# Designing a nanobody against a PIN domain-containing protein

The target was a PIN domain-containing protein from Gammaproteobacteria.

Target sequence: MVLIDTHIAVFLHGRQIRKLSSEVKVMLDNNDIVLPEMARFELQYLNEIGRIAETPANIIQFLYTEIGLTVSKTPMSRLVDEGILLPWTRDPFDRLICADAQVQNIPLITHDQKILDNLPQACR

Starting nanobody, numbered sequentially along the chain: EVQLVESGGGLVQPGGSLRLSCAASGFTFSDSYMSWVRQAPGKGLEWVSYIHDLLGIINYADSVKGRFTISRDNSKNTLYLQMNSLRAEDTASYYCARGHRRRPGSAVWGQGTLVTVSS

The predicted pose of the binder on its target:
Amino acid sequence: MVLIDTHIAVFLHGRQIRKLSSEVKVMLDNNDIVLPEMARFELQYLNEIGRIAETPANIIQFLYTEIGLTVSKTPMSRLVDEGILLPWTRDPFDRLICADAQVQNIPLITHDQKILDNLPQACR
Amino acid sequence: EVQLVESGGGLVQPGGSLRLSCAASGFTFSDSYMSWVRQAPGKGLEWVSYIHDLLGIINYADSVKGRFTISRDNSKNTLYLQMNSLRAEDTASYYCARGHRRRPGSAVWGQGTLVTVSS
Repeated sequence: MVLIDTHIAVFLHGRQIRKLSSEVKVMLDNNDIVLPEMARFELQYLNEIGRIAETPANIIQFLYTEIGLTVSKTPMSRLVDEGILLPWTRDPFDRLICADAQVQNIPLITHDQKILDNLPQACR
Repeated sequence: EVQLVESGGGLVQPGGSLRLSCAASGFTFSDSYMSWVRQAPGKGLEWVSYIHDLLGIINYADSVKGRFTISRDNSKNTLYLQMNSLRAEDTASYYCARGHRRRPGSAVWGQGTLVTVSS
């Protein structure tokens, strides 16, 4: 299993494949791909503020069909318990997304450099 | 409505070749994840090949690698499977499928085309 963050989901929906390394593409092909619930919530936020045109439902349905994406089932209580331990970010979206990777101890695909520098599960 | 219609099956001798076609309609064929799946008589489903178009990846089952080639023609909304050096164990119904291989319950399947490899 691998997690993707919000921006990776947007890149994949927008077919911005050049932004992904060949190693990441192979990882995405060979693994169950999961979106954190907090990333699904962030997609709604980005849609509401006009940063993306598509709704979370449409993005998730597209990625379900094309890459087999599902949404993480990690309980919110466990995300909060782990998120409390991640003071290096104050962004609540990033913090709970990273918490999901820690709880499940699985890779998180991200281009966010602060996450890459601080989260052992992060990869680009 | 998504529709997939396979054709090109038939009887062929061992060592022979066939090209299967899958005519697609009811969805945006370009950039789609598409696959070929086969079922030998009395056996379960076996994936044969897929195009993971979003990631730019094509893959084959080990049993067919080097003998089969998957391709697509977006101008004709058609998926192909070129099958060379056919063997008796390739005898099966061949199905075209739309949808990711890890989500088979949501995949759309064609009716299948029978390939028989026999002397």

All structures and binding outcomes here were computed, and none was measured.

## The charged contacts of CDR3 and CDR1

Design 1 introduced R101Q into the nanobody, and the verdict was a predicted loss. Binder R101 had formed a salt bridge with target D29 and a hydrogen bond to its backbone. The shorter, neutral glutamine gave no reliable complex, suggesting that charge or reach mattered. The starting sequence remained the parent, the best design so far.

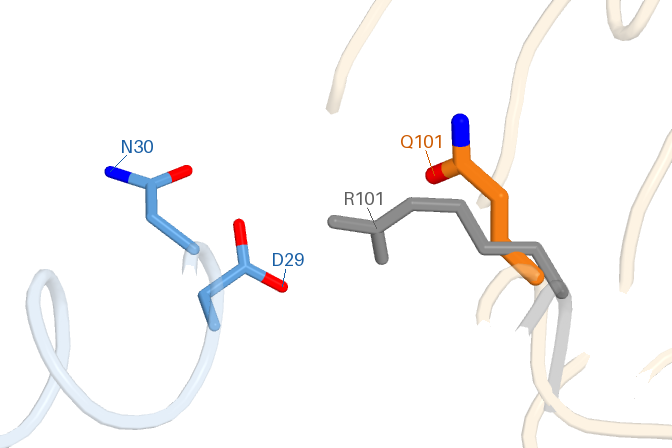
R101Q overlaid on the parent's pose near target D29 and N30, with the old side chain gray, the new one orange and target residues blue. The close-ups each come from a single predicted structure, whose polar contacts are dashed; the text counts only contacts that most of the models share.

For design 2, D31E/N59F, predicted binding deteriorated. Binder D31 had formed a salt bridge with target R15, while binder N59 only grazed target D29. The variant could not be placed with confidence, and either the longer acid or the new ring could have been responsible.

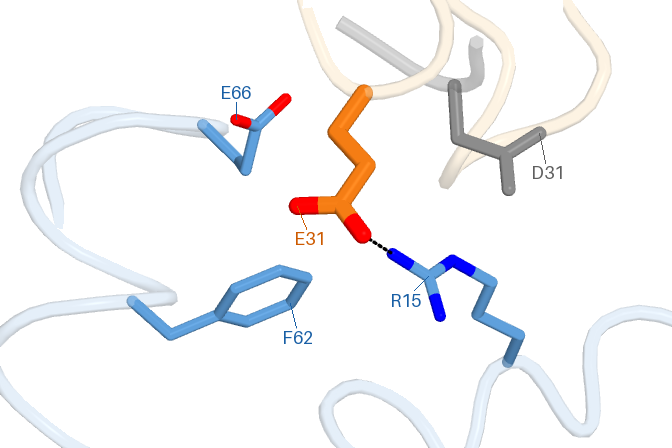
D31E beside target R15, F62 and E66.

## CDR2 and its neighboring loops

According to the structural model, S32K/I57L in design 3 increased binding. Binder L57 kept the isoleucine's contact with target D29 but not with K25, and binder N59 gained a hydrogen bond to D29. Binder S32 had brushed target E66, whereas the lysine lay near the like charge of target R15. The new bond may have outweighed that repulsion, though neither mutation could be credited alone. Both were carried forward.

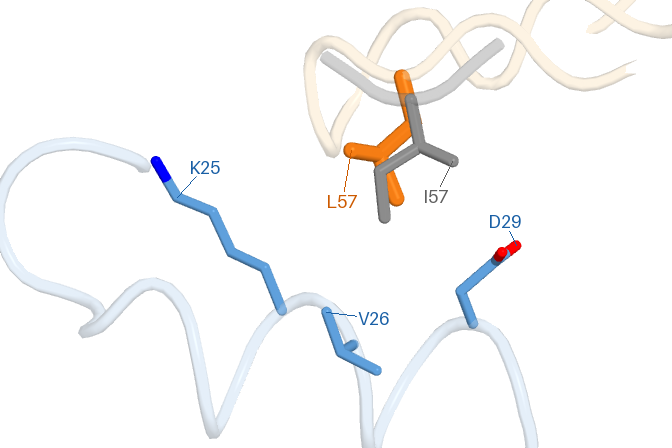
I57L beside target K25, V26 and D29.

Design 4 tested L57D/G99Y, and the verdict was a large predicted loss. Binder L57 had rested against target D29, and binder G99 had scarcely reached target T65. No dependable pose emerged, perhaps because aspartate repelled D29 or tyrosine crowded CDR3.

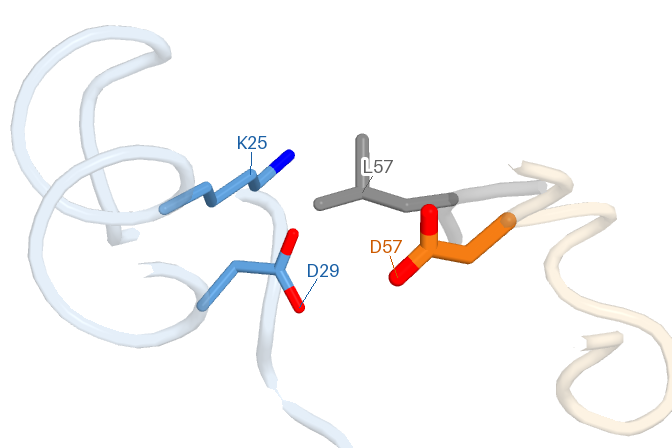
L57D overlaid on the parent's pose near target K25 and D29.

For design 5, D53V, predicted binding improved greatly. Binder D53 had formed a salt bridge with target R15, while valine merely grazed target I17. Binder H52 also lost its hydrogen bonds to target D29 and the E66 backbone. In exchange, binder L57 met target K25, binder R102 made a salt bridge with target D32, and binder K32 no longer lay close to R15.

These contacts did not readily explain so large a gain. Possibly, stripping water from the aspartate had cost more than its salt bridge repaid. This design became the parent.

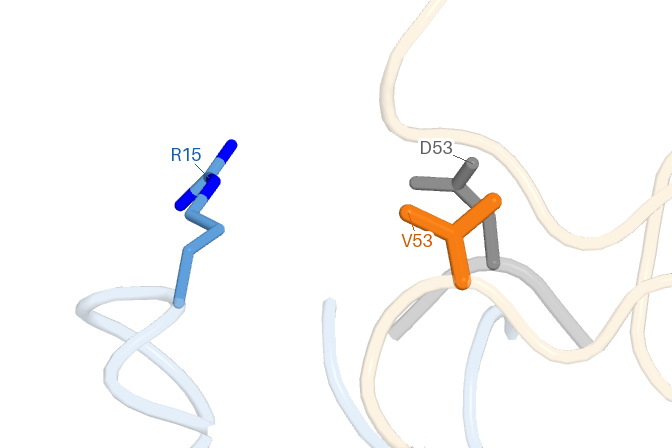
D53V beside target R15.

## The loops facing target R15 and residues 64 to 68

According to the model, R103Y in design 6 sharply decreased binding. Binder R103 had lain against target Y64 and G68 and hydrogen-bonded to the G68 backbone. Tyrosine yielded no trustworthy complex, suggesting that a rigid, neutral ring could not replace the flexible, charged arginine.

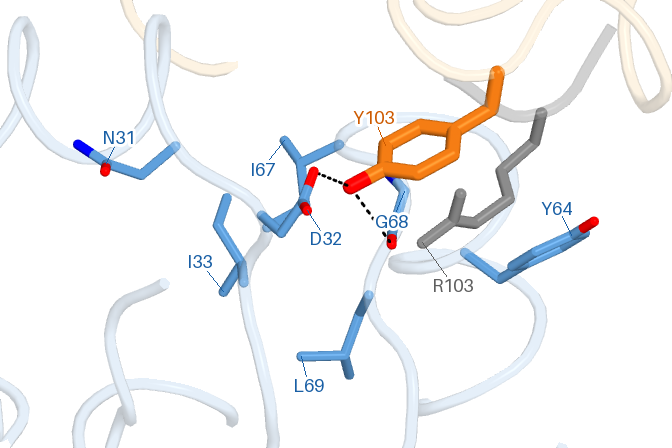
R103Y amid target residues including D32, Y64 and G68.

Design 7 carried K32Y, and the verdict was a large predicted loss. In the parent, binder K32 had leaned against target E66. The variant's placement was uncertain, but a bulky ring may have fitted poorly where serine and lysine had both been accommodated.

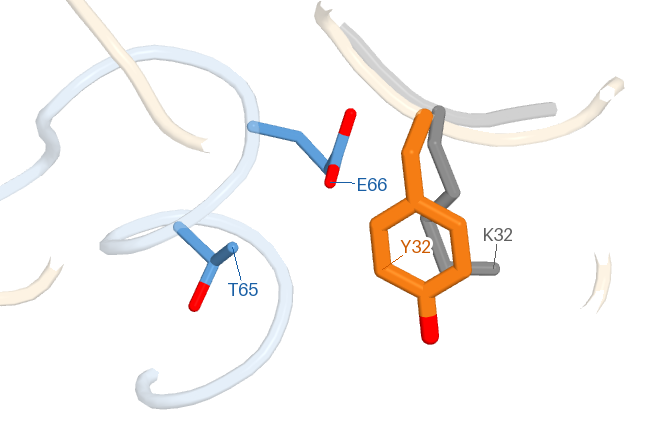
K32Y beside target T65 and E66.

For design 8, D31S/G99Y, predicted binding deteriorated severely. Serine removed the charge that paired binder D31 with target R15, and tyrosine added bulk where glycine had skimmed target T65. No reliable pose was found. G99Y had also accompanied the loss in design 4, but neither design isolated it.

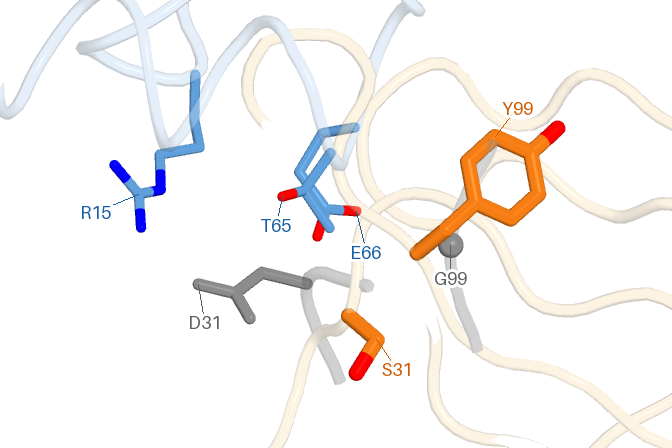
D31S/G99Y overlaid on the parent's pose near target R15, T65 and E66.

## The surroundings of target D29 and R15

In the structural model, Y50N/L55D in design 9 greatly decreased binding. Binder Y50 had touched and hydrogen-bonded to target D29, while binder L55 had covered target K25, L28 and D29. The variant had no convincing placement. Asparagine may have been too short to keep the bond, and aspartate may have been repelled by D29.

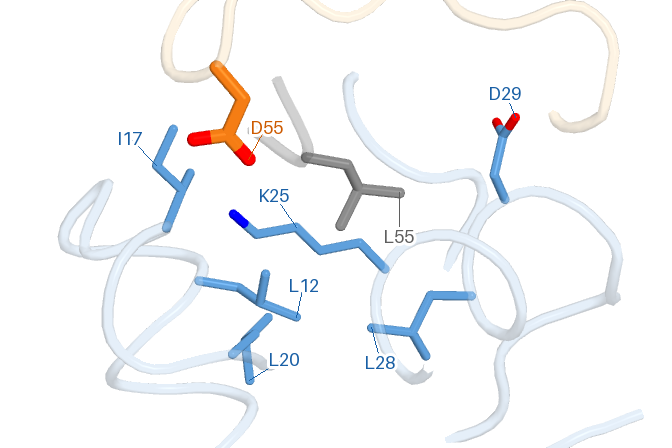
L55D overlaid on the parent's pose near target residues including K25, L28 and D29.

Design 10 tested D31P, and the verdict was a large predicted loss. Proline could not keep the salt bridge to target R15, and no dependable complex emerged. Every replacement of binder D31, even glutamate, had accompanied a loss, hinting that geometry mattered as well as charge. Only proline was tested alone, however, and it may also have distorted the loop.

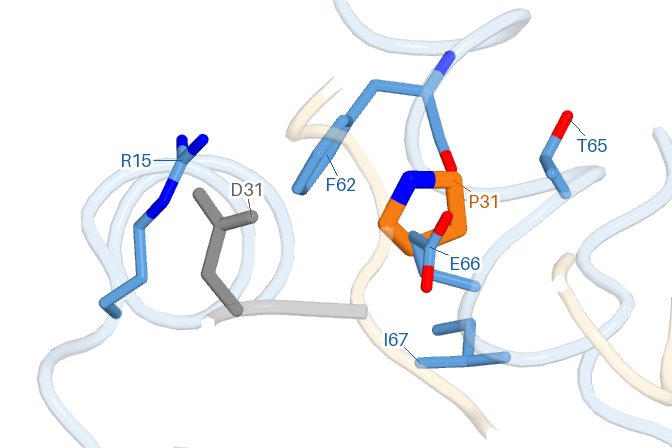
D31P overlaid on the parent's pose near target residues including R15, F62 and E66.

For design 11, L57T, predicted binding fell steeply. Threonine made a hydrogen bond to target D29 but gave up leucine's packing against target K25 and D29. Together with the isoleucine and aspartate designs, this suggested that the position favored a sizable nonpolar side chain over a small polar one.

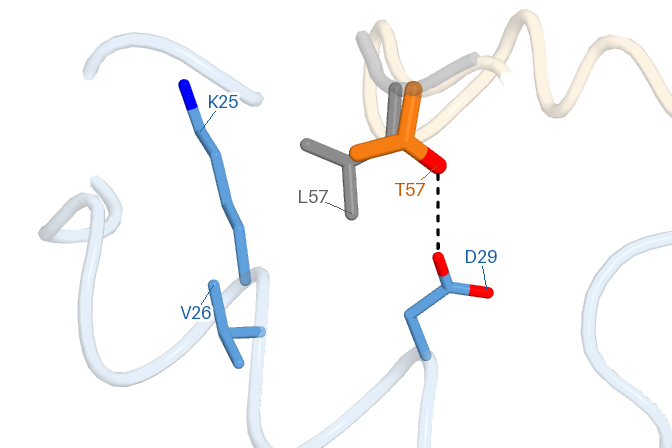
L57T beside target K25, V26 and D29.

According to the model, L54D/N59Y in design 12 strongly decreased binding. Binder L54 had nestled among target R15, F62, E66 and I67, and binder N59 had hydrogen-bonded to target D29. The variant's pose was unresolved. Placing a charge in a partly hydrophobic site and losing the asparagine's bond were both plausible costs.

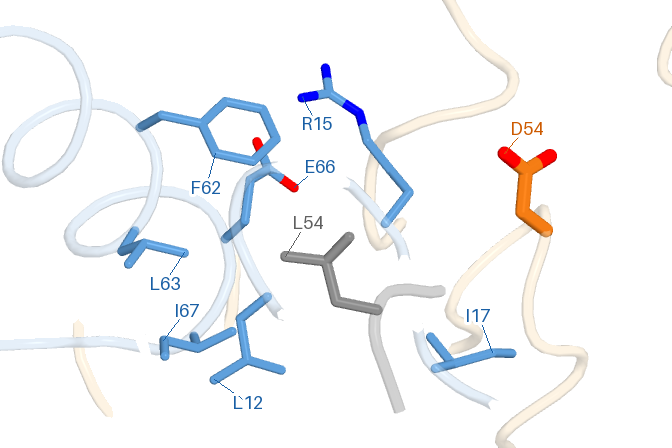
L54D overlaid on the parent's pose among target residues including R15, F62, E66 and I67.

## CDR2 and CDR3 at the ends of the target helices

Design 13 introduced H52I/R98H, and the verdict was a predicted gain. Binder I52 packed against target I67, as histidine had. Binder R98, originally paired with target E66, had no steady partner in the parent, whereas H98 rested on target T65. Binder R102 gained hydrogen bonds to the backbone of target D29 and N31, although binder K32 again approached target R15. The added CDR3 contacts may have explained the gain, which belonged to the two mutations jointly. This design became the parent.

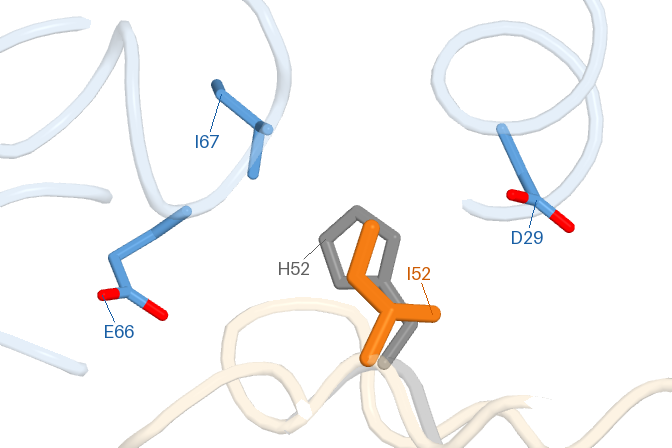
H52I beside target D29, E66 and I67.

For design 14, N59L, predicted binding deteriorated greatly. Leucine touched target D29 but could not supply asparagine's hydrogen bond, and binder Y50 lost both its bond and its packing there. Binder I52 shifted from target I67 to D29, while binder L55 picked up I67. The target carboxylate had thus traded polar partners for hydrocarbon, a likely penalty consistent with the losses in designs containing N59F and N59Y.

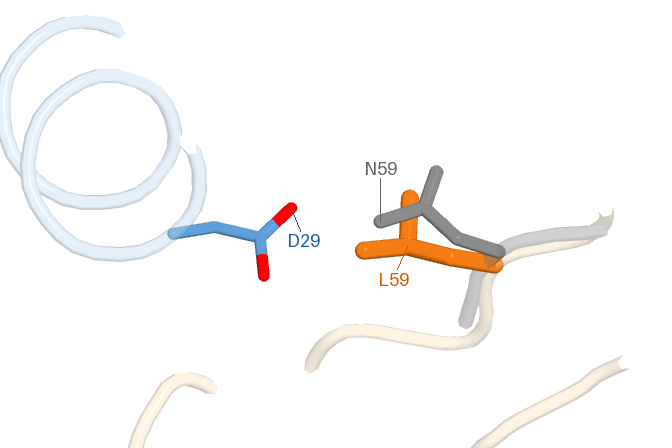
N59L beside target D29.

In the structural model, I52V/R102F in design 15 sharply decreased binding. Valine only brushed target I67, where isoleucine had packed. Phenylalanine made little contact and could not replace arginine's hydrogen bonds to the backbone of target D29, N30 and N31. Binder L55 also exchanged target K25 for I67. Either mutation could have driven the loss.

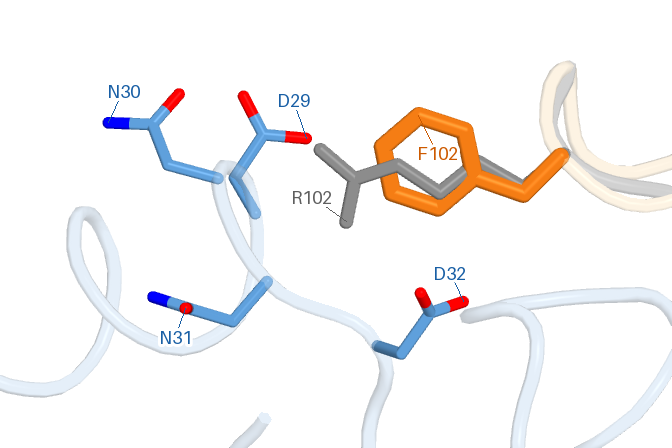
R102F beside target D29, N30, N31 and D32.

Design 16 combined N59F/H100Y, and the verdict was a large predicted loss. Binder H100 had made a backbone-to-backbone hydrogen bond with target T65 and fitted against target E66, I67 and G68. No reliable complex emerged. Tyrosine may have been too large, but losing the bond from binder N59 to target D29 might have sufficed.

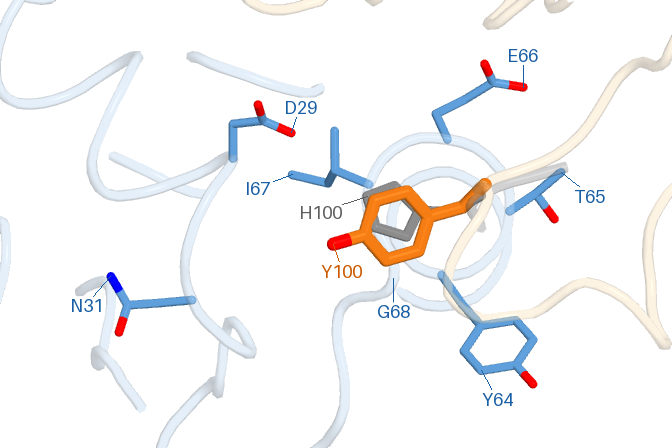
H100Y amid target residues including T65, E66, I67 and G68.

For design 17, Y50E/L57D, predicted binding dropped severely. Two acids now lay near target D29, replacing a hydrogen-bond donor and a nonpolar contact, so repulsion was a likely cause. Binder K32 and L54 also lost contact with target E66, and binder I52 with target I67. New contacts from binder L55 to target I67 and binder R102 to target D32 apparently did not compensate.

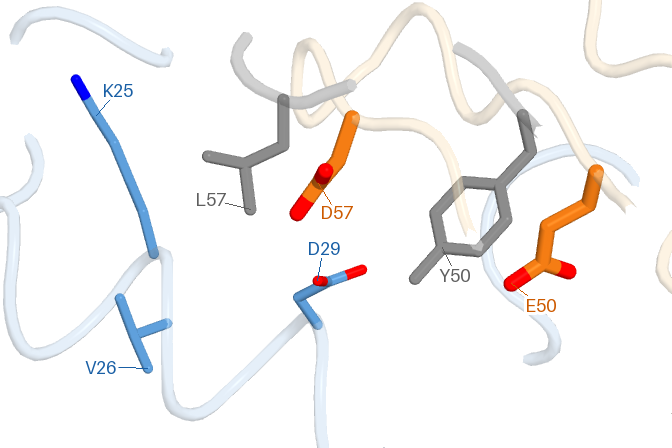
Y50E/L57D beside target K25, V26 and D29.

## The interface as a whole

The best design overall was design 13, which carried S32K/H52I/D53V/I57L/R98H and was predicted to bind far better than the starting nanobody.

Final sequence: EVQLVESGGGLVQPGGSLRLSCAASGFTFSDKYMSWVRQAPGKGLEWVSYIIVLLGLINYADSVKGRFTISRDNSKNTLYLQMNSLRAEDTASYYCAHGHRRRPGSAVWGQGTLVTVSS

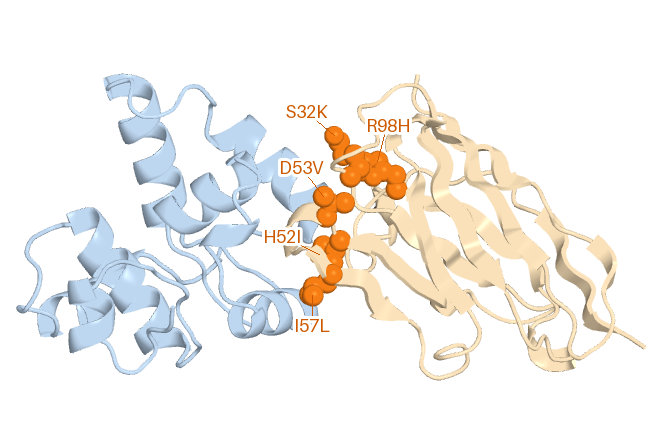
The final complex, with the target pale blue, the binder pale orange and side chains that differ from the start as orange spheres.

The predictions favored a binder that gave target D29 polar partners: hydrogen-bond donors at Y50 and N59 and a positive charge at R101. Nearby, they favored aliphatic side chains in CDR2, with binder I52 and L54 against target I67, binder L55 and L57 against target K25 and D29, and valine rather than aspartate at binder position 53.

In CDR1, the preferred arrangement paired a short acid, binder D31, with target R15. In CDR3, it kept binder H100 against target residues 65 to 68, with the long, positive binder R102 and R103 bonding to the target backbone and R103 also pairing with target D32.

The predictions disfavored acids near target D29, the loss of that residue's hydrogen-bond partners, small polar replacements for the CDR2 leucines, proline at binder position 31, and tyrosine at binder positions 32 and 103. Aromatic substitutions at binder positions 99, 100 and 102 also looked unfavorable, although they were tested only alongside other mutations.